# Substitutions in an antibody Fv modelled against PurS

The target is PurS, a subunit of bacterial phosphoribosylformylglycinamidine synthase, an enzyme of purine biosynthesis.

Target sequence: MKAYVYVSLKKSVLDPQGKTIHGALNKMGYKGLADVRQGKYFEIQLDGLNHDQAKAEVERAAKEVLTNPVIEEYRYSIEE

Starting Fv: VH: QITLKESGPTLVKPTQTLTLTCTFSGFGIVLNNFLDSWIRQPPGKALEWLASIFLSGQENYNPSLKSRLTVTKDTSKNQVVLTMTNMDPVDTATYYCARLVPLGIEYWGQGTLVTVSS VL: DIQMTQSPSSLSTSVGDRVTITCRASQDIDTYLAWYQQKPGKAPKLLIYDASRLQSGVASRFSGSGSGTDFTFTISSLQPEDVATYFCQQLDELPLTFGQGTKLEIK

Predicted starting complex, target first:
């Protein structure tokens, strides 16, 4: 059982790295790229948990450790 | 455990610029998910968040004070620095540095009272 | 900006009494709320995070409940050392905002 946790800055929060990448892409001639935002993700191997237990542990880890909820948001998926 | 300590002037004249330094010391868990923050408390009043800085250097400011605030981080010295321009007597407060971990402000400095008067 | 309205502003009660303090957010903040204790001349101390979770090393007589807009902080049996100002803080969005505080005294 494996979980993926995707972390990004909240849309209201400035992303300096995304802005730098966006500027570079514009200078290179890419068209129609209105914005670029960078994120991270975590791949978590799960063992000894049923699906409901896995969901609870992943949500708790994401909320308490993997993100700072003040400036970041997350989404996750669990696959077998 | 981590200890935070504010340093800087305790008396500032109106229109002057305040610079406060927060120095972090001690052993702690090395995580990249915290916001190092400046918060003030006028005498007898509520706490007011001023600014925060993420480990990546991303800066966040209270919109009502943004034009007056700059927060910077010097990782080599374990320091976070607040600059606040054009000080006024209403800015008299205790200034705290604090570390916001996920879901709460777990670590606070002792605070420093800054008085703004002629 | 999210306004935090705290009640009562002050409270005087007896050792052993149950203390209840409420905090209301101007919009839904889910469980993104913390409670702090602040003694005179001292920095705040985190007691409760995520609305209801007890911070490590904090006495079990302290508790929190609620979600959305209405939150409650409780001291099950007031002790002499609990004389302080208590306040809530939302952590749902910037700017971070705090309740005005409740000054707790013993009769």
């Amino acid at each position: 059982m494996k979980a993926y946790v995707y972390v990004s800055l909240k849309k209201s929060v400035l992303d300096p790295q995304g802005k730098t990448i966006h500027g570079a892409l514009n200078k290179m001639g890419y068209k129609g790229l209105a914005d670029v935002r960078q994120g991270k993700y975590f791949e978590i191997q799960l063992d000894g948990l049923n699906h409901d237990q896995a969901k609870a542990e992943v949500e708790r880890a994401a909320k308490e450790v993997l993100t700072n909820p003040v400036i970041e948001e997350y989404r996750y998926s669990i696959e077998e | 455990q981590i200890t935070l300590k504010e340093s800087g002037p305790t008396l500032v004249k109106p229109t002057q610029t305040l610079t406060l330094t927060c120095t972090f010391s001690g052993f702690g868990i090395v995580l990249n998910n915290f916001l190092d923050s400046w918060i003030r408390q006028p005498p007898g009043k509520a706490l007011e968040w001023l600014a925060s800085i993420f480990l990546s250097g991303q800066e966040n400011y209270n919109p009502s004070l943004k034009s007056r605030l700059t927060v910077t981080k010097d990782t080599s010295k374990n320091q976070v620095v607040l600059t606040m321009t054009n000080m006024d007597p209403v800015d008299t407060a205790t200034y705290y540095c604090a570390r916001l971990v996920p879901l709460g402000i777990e670590y606070w400095g002792q605070g420093t009272l800054v008085t703004v008067s002629s | 900006d999210i306004q935090m309205t705290q009640s009562p502003s002050s409270l005087s009660t007896s050792v052993g009494d149950r203390v209840t303090i409420t905090c209301r957010a101007s919009q839904d903040i889910d469980t993104y709320l913390a409670w702090y204790q602040q003694k005179p001349g001292k920095a705040p101390k985190l007691l409760i995070y995520d609305a209801s979770r007890l911070q490590s090393g904090v006495a079990s007589r302290f508790s929190g409940s609620g979600s959305g807009t209405d939150f409650t902080f409780t001291i099950s049996s007031l002790q002499p050392e609990d004389v302080a100002t208590y306040f809530c803080q939302q952590l749902d969005e910037l700017p971070l905002t705090f309740g005005q505080g409740t000054k707790l005294e013993i009769k």

The site combines nonpolar loop residues, including Val13, Pro69, Val70 and Ile71, with a helix bearing Arg60, Lys63 and Glu64. Lys10, Lys40 and Glu72 supply further charges. Binder residues take the prefix H: (heavy chain) or L: (light chain), target residues take none, and numbering is sequential along each chain.

No experimental data stand behind these structures or binding outcomes; all are predictions. Each design is built on and compared with the best one so far, called the parent.

## L:Arg53 to His

Against the target, the L:His53 variant is predicted to perform on par with the parent, which is retained. In CDR-L2, the arginine forms a salt bridge with Glu64 but lies near the like-charged Arg60, whereas histidine only grazes Glu64. The lost attraction and relieved repulsion may cancel. H:Phe54 also gains contact with Leu9.

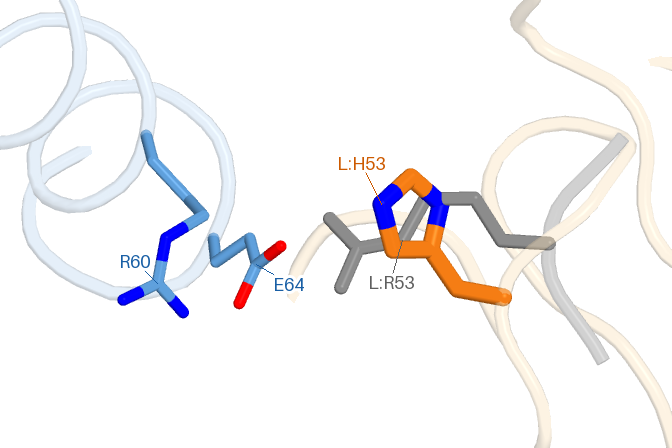
L:Arg53 to His, with the old side chain in gray, the new one in orange, and target Arg60 and Glu64 in blue. In every panel, a dashed line is a polar contact in that particular model; the description keeps to bonds found in a majority of the models.

## L:Tyr32 to Glu

In the model, this substitution renders the binder less sticky toward the target, and it is dropped. The CDR-L1 tyrosine rests against Lys63 and Pro69. Glutamate cannot be placed reliably, but its charge probably does not compensate for losing the ring's packing surface.

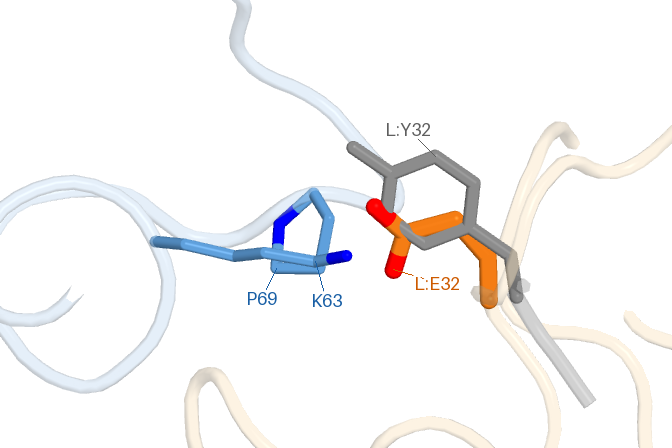
L:Tyr32 to Glu, with target Lys63 and Pro69.

## L:Leu94 to Asp

The L:Asp94 variant's predicted affinity is lower than the parent's, so leucine stays. This CDR-L3 leucine lies against Val70. The position of aspartate is uncertain, though a carboxylate would plausibly be costly to desolvate beside a nonpolar side chain.

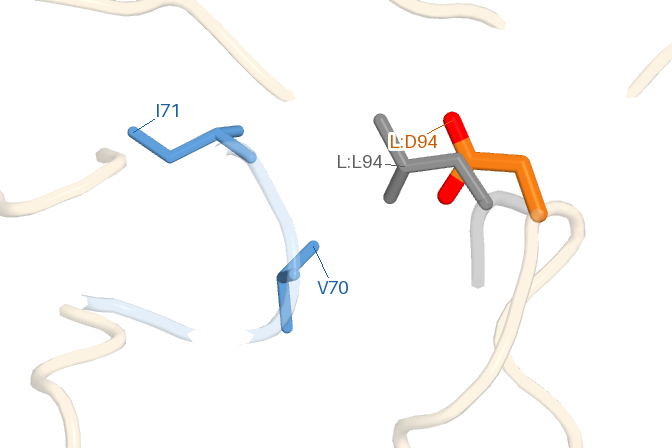
L:Leu94 to Asp, with target Val70 and Ile71.

## L:Leu91 to Val

The computed result for L:Leu91 to Val is an improvement, and this design becomes the parent. Leucine at this CDR-L3 position packs against Val70, while the shorter valine only brushes Pro69 and Val70. The reduced contact does not explain the gain.

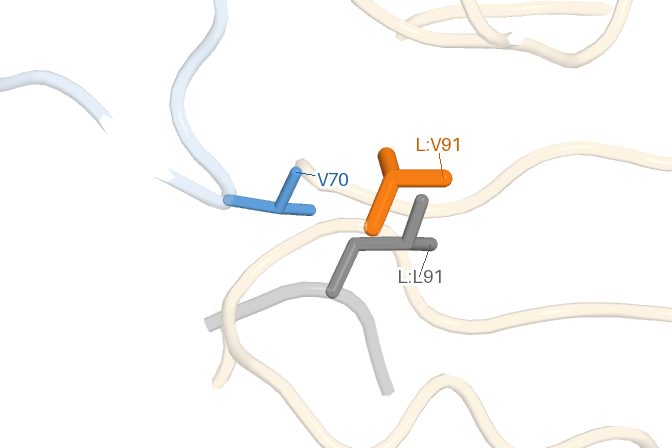
L:Leu91 to Val, with target Val70.

## H:Pro102 to His and H:Leu103 to Tyr

Modelled against the target, this variant shows a large loss in affinity and is set aside. In the parent's CDR-H3, proline lies against Val65, Thr67 and Asn68, and leucine against Lys63 and Glu64. Neither replacement has a dependable modelled position. Added bulk or the loss of proline's rigidity may disturb the loop, but the two substitutions cannot be judged separately.

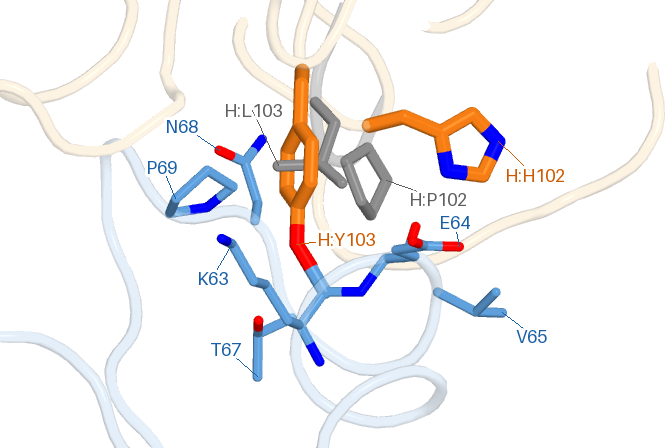
H:Pro102 to His and H:Leu103 to Tyr, with target Lys63, Glu64, Val65, Thr67, Asn68 and Pro69.

## H:Asn60 to Phe

The H:Phe60 variant is predicted to perform better than the parent and replaces it. Asparagine in CDR-H2 scarcely reaches Ile71, whereas phenylalanine packs against both Val13 and Ile71. Covering these nonpolar side chains likely outweighs the accompanying loss of contact between H:Phe54 and Glu72.

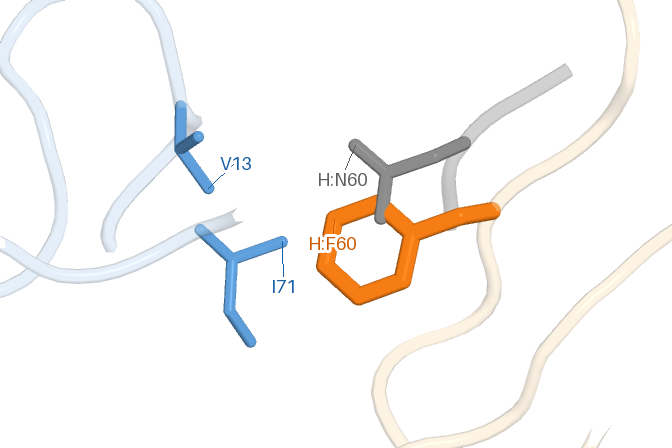
H:Asn60 to Phe, with target Val13 and Ile71.

## H:Asn33 to Arg

As modelled, this substitution leaves the binder about as sticky as before, and the parent stands. The CDR-H1 asparagine hydrogen-bonds to the Val65 backbone and, through its own backbone, to Asn68. Arginine keeps only the Asn68 bond, but adds packing against Leu66 and Thr67 and a salt bridge with Glu72. It also approaches the positive Lys40, and H:Pro102 loses contact with Val65, so gains and costs appear to balance.

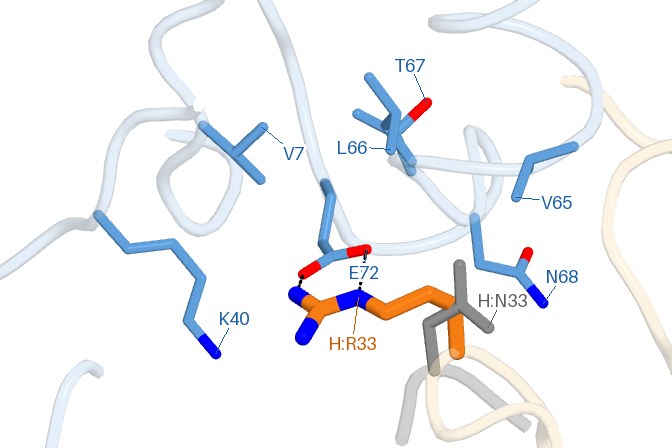
H:Asn33 to Arg, with target residues including Lys40, Val65, Asn68 and Glu72.

## H:Leu31 to Ile

The H:Ile31 variant's expected affinity is about the same as the parent's, and it is not adopted. Isoleucine turns a glancing CDR-H1 contact with Val65 into closer packing, apparently too small a change to matter.

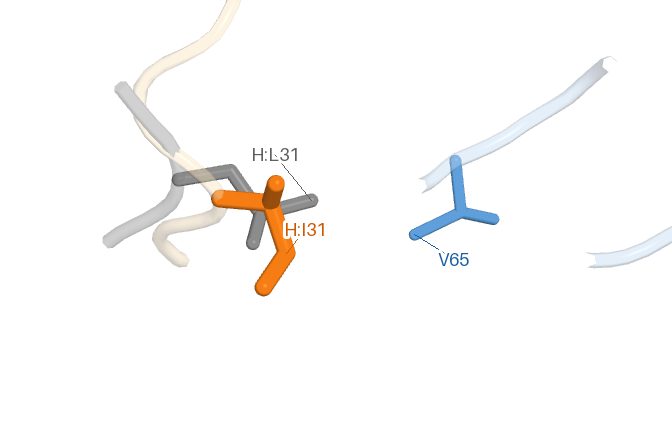
H:Leu31 to Ile, with target Val65.

## L:Arg53 to Lys

The prediction for L:Arg53 to Lys is a neutral change, so arginine remains. Lysine keeps the Glu64 salt bridge without approaching Arg60, and H:Asn33 gains a hydrogen bond to the Leu66 backbone. These favorable-looking changes bring no clear benefit. Taken with the histidine result, this suggests that the position has little net influence.

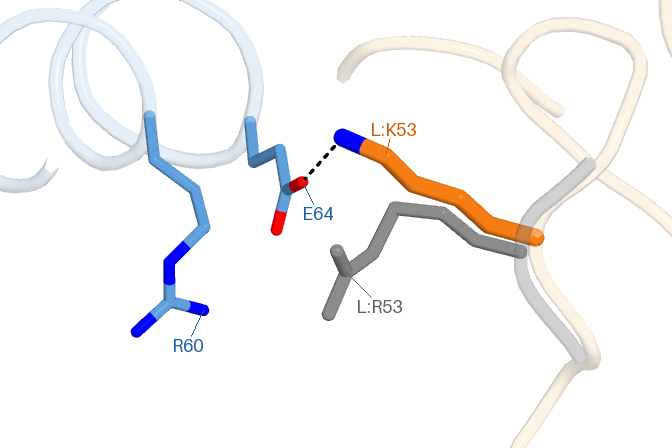
L:Arg53 to Lys, with target Arg60 and Glu64.

## H:Asn32 to Asp and L:Glu93 to Gly

Assessed against the target, this variant shows a gain in predicted affinity, and both substitutions are carried forward. H:Asn32 in CDR-H1 has no stable target contact, whereas aspartate forms a salt bridge with Lys40. In CDR-L3, L:Glu93 lightly touches Lys10 and Val70, and glycine skims these and Pro69.

Elsewhere, H:Asn33 gains a hydrogen bond to the Leu66 backbone. Both it and H:Pro102 gain packing against Asn68, while H:Leu100 loses its backbone hydrogen bond to that residue. The new charge pair is a plausible contributor, but neither substitution is tested alone.

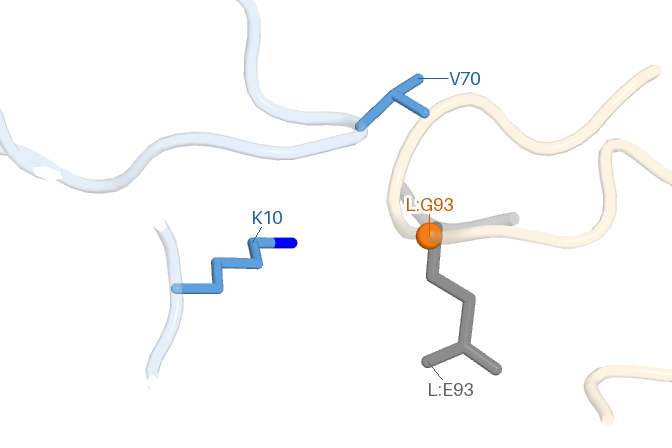
L:Glu93 to Gly, with target Lys10 and Val70.

## H:Leu103 to Arg

The H:Arg103 variant is computed to perform on par with the parent and is not kept. The CDR-H3 leucine packs against Lys63, Glu64 and Pro69. Arginine exchanges those contacts for a Glu64 salt bridge, seemingly an even trade.

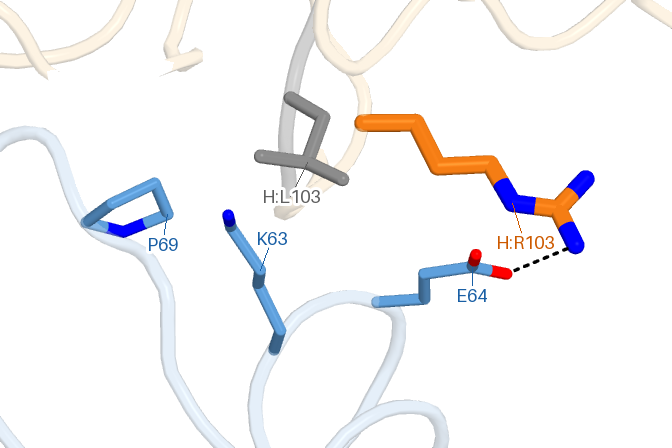
H:Leu103 to Arg, with target Lys63, Glu64 and Pro69.

## H:Phe54 to Leu

This substitution is predicted to make the binder stickier toward the target, giving a new parent. Both side chains pack against Ile71 from CDR-H2, so the contacts leave the gain unexplained. The smaller leucine may fit this nonpolar surface more easily.

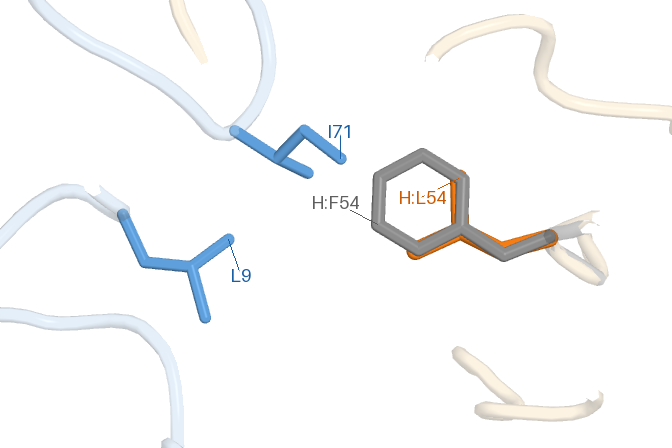
H:Phe54 to Leu, with target Leu9 and Ile71.

## H:Leu103 to Arg in the H:Leu54 background

The H:Arg103 variant's modelled affinity is again about the same as its parent's, and H:Leu103 stays. A Glu64 salt bridge once more replaces packing against Lys63, Glu64 and Pro69. Here arginine also comes near the like-charged Arg60, while L:Tyr49 gains contact with Glu64, with no evident net effect.

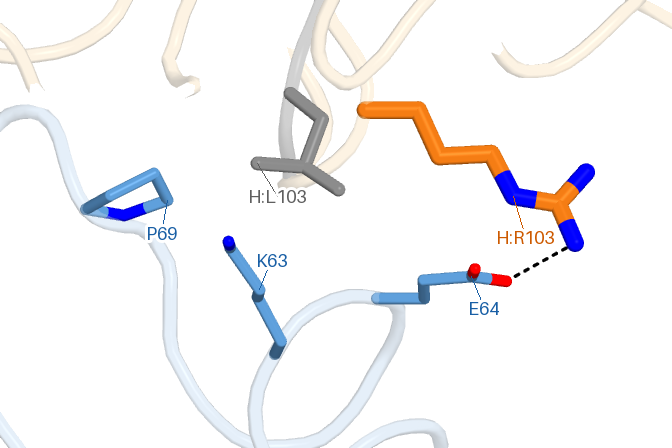
H:Leu103 to Arg, with target Lys63, Glu64 and Pro69.

## H:Asn33 to Tyr and L:Asp50 to Tyr

The computed result for this pair is a large setback, and the parent is unchanged. H:Tyr33 preserves the hydrogen bonds to Val65 and Asn68 but packs against Leu66 instead of bonding to its backbone. In CDR-L2, L:Tyr50 gives up aspartate's salt bridge and packing with Lys63 for a hydrogen bond to that residue's backbone and contact with Glu64.

Although L:Val91 gains packing against Val70, H:Pro102 loses Glu64 and Val65, and H:Leu103 loses Lys63. The missing charge pair and loosened CDR-H3 could both contribute, and neither substitution can be singled out.

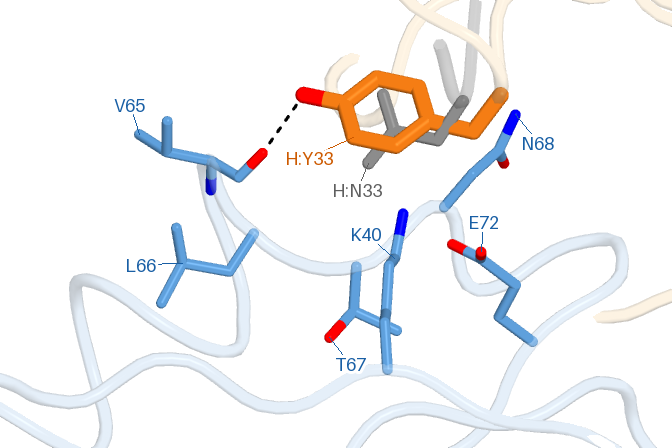
H:Asn33 to Tyr, with target residues including Val65, Leu66 and Asn68.

## H:Pro102 to Trp and L:Asp92 to Gln

Modelled against the target, this variant shows a large loss in affinity and is discarded. Proline fits against Glu64, Val65, Thr67 and Asn68, of which tryptophan retains only Val65. In CDR-L3, glutamine keeps the backbone hydrogen bond to Lys10 but lacks aspartate's salt bridge. H:Asn33 also trades its Val65 hydrogen bond for one to Glu72, and L:Asp50 comes near the like-charged Glu64. Poorer fit and poorer charge pairing are both plausible causes, and this design does not separate them.

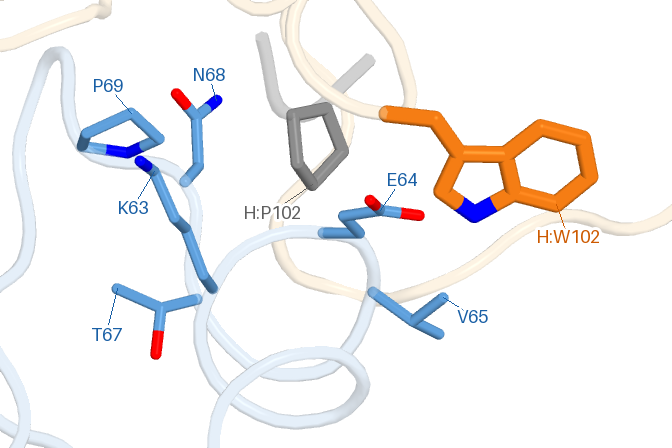
H:Pro102 to Trp, with target residues including Glu64, Val65, Thr67 and Asn68.

## The resulting design and the target's preferences

The best design combines L:Leu91 to Val, H:Asn60 to Phe, H:Asn32 to Asp, L:Glu93 to Gly and H:Phe54 to Leu. It is predicted to bind far better than the starting Fv, and its interface is modelled with confidence.

Final Fv: VH: QITLKESGPTLVKPTQTLTLTCTFSGFGIVLDNFLDSWIRQPPGKALEWLASILLSGQEFYNPSLKSRLTVTKDTSKNQVVLTMTNMDPVDTATYYCARLVPLGIEYWGQGTLVTVSS VL: DIQMTQSPSSLSTSVGDRVTITCRASQDIDTYLAWYQQKPGKAPKLLIYDASRLQSGVASRFSGSGSGTDFTFTISSLQPEDVATYFCQQVDGLPLTFGQGTKLEIK

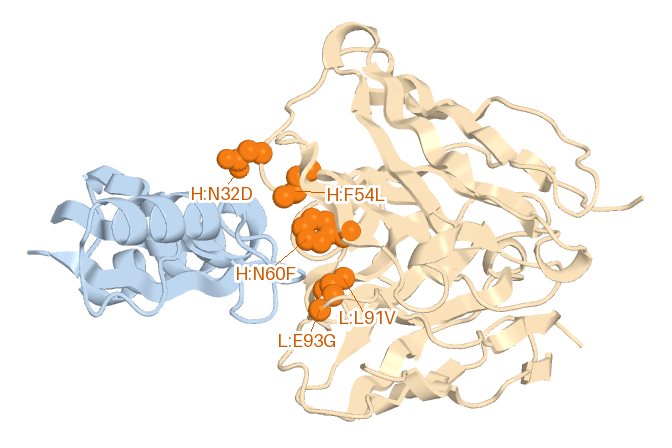
The final complex, with the target in pale blue, the binder in pale orange, and side chains that differ from the start as orange spheres.

The predictions favor nonpolar cover for Val13, Val70 and Ile71, supplied by H:Leu35, H:Leu54, H:Phe60, H:Leu100, L:Leu94 and L:Leu96. The preferred size depends on position: H:Phe60 benefits apparently from its reach, while H:Leu54 and L:Val91 outperform larger residues.

Around this patch, they favor acidic partners for the target's lysines: L:Asp50 for Lys63, L:Asp92 for Lys10 and H:Asp32 for Lys40, although each is varied only alongside another substitution. Along the helix and the loop that follows, H:Asn33 supplies hydrogen bonds, while the compact H:Pro102 and aromatic L:Tyr32 supply packing. H:Leu31 and L:Arg53 tolerate the replacements tried, and H:Asn33 and H:Leu103 each accept arginine without benefit.

The predictions disfavor acidic residues in place of L:Tyr32 or L:Leu94. They weigh most heavily against the paired substitutions that put an aromatic ring in place of H:Pro102, or tyrosines in place of H:Asn33 and L:Asp50.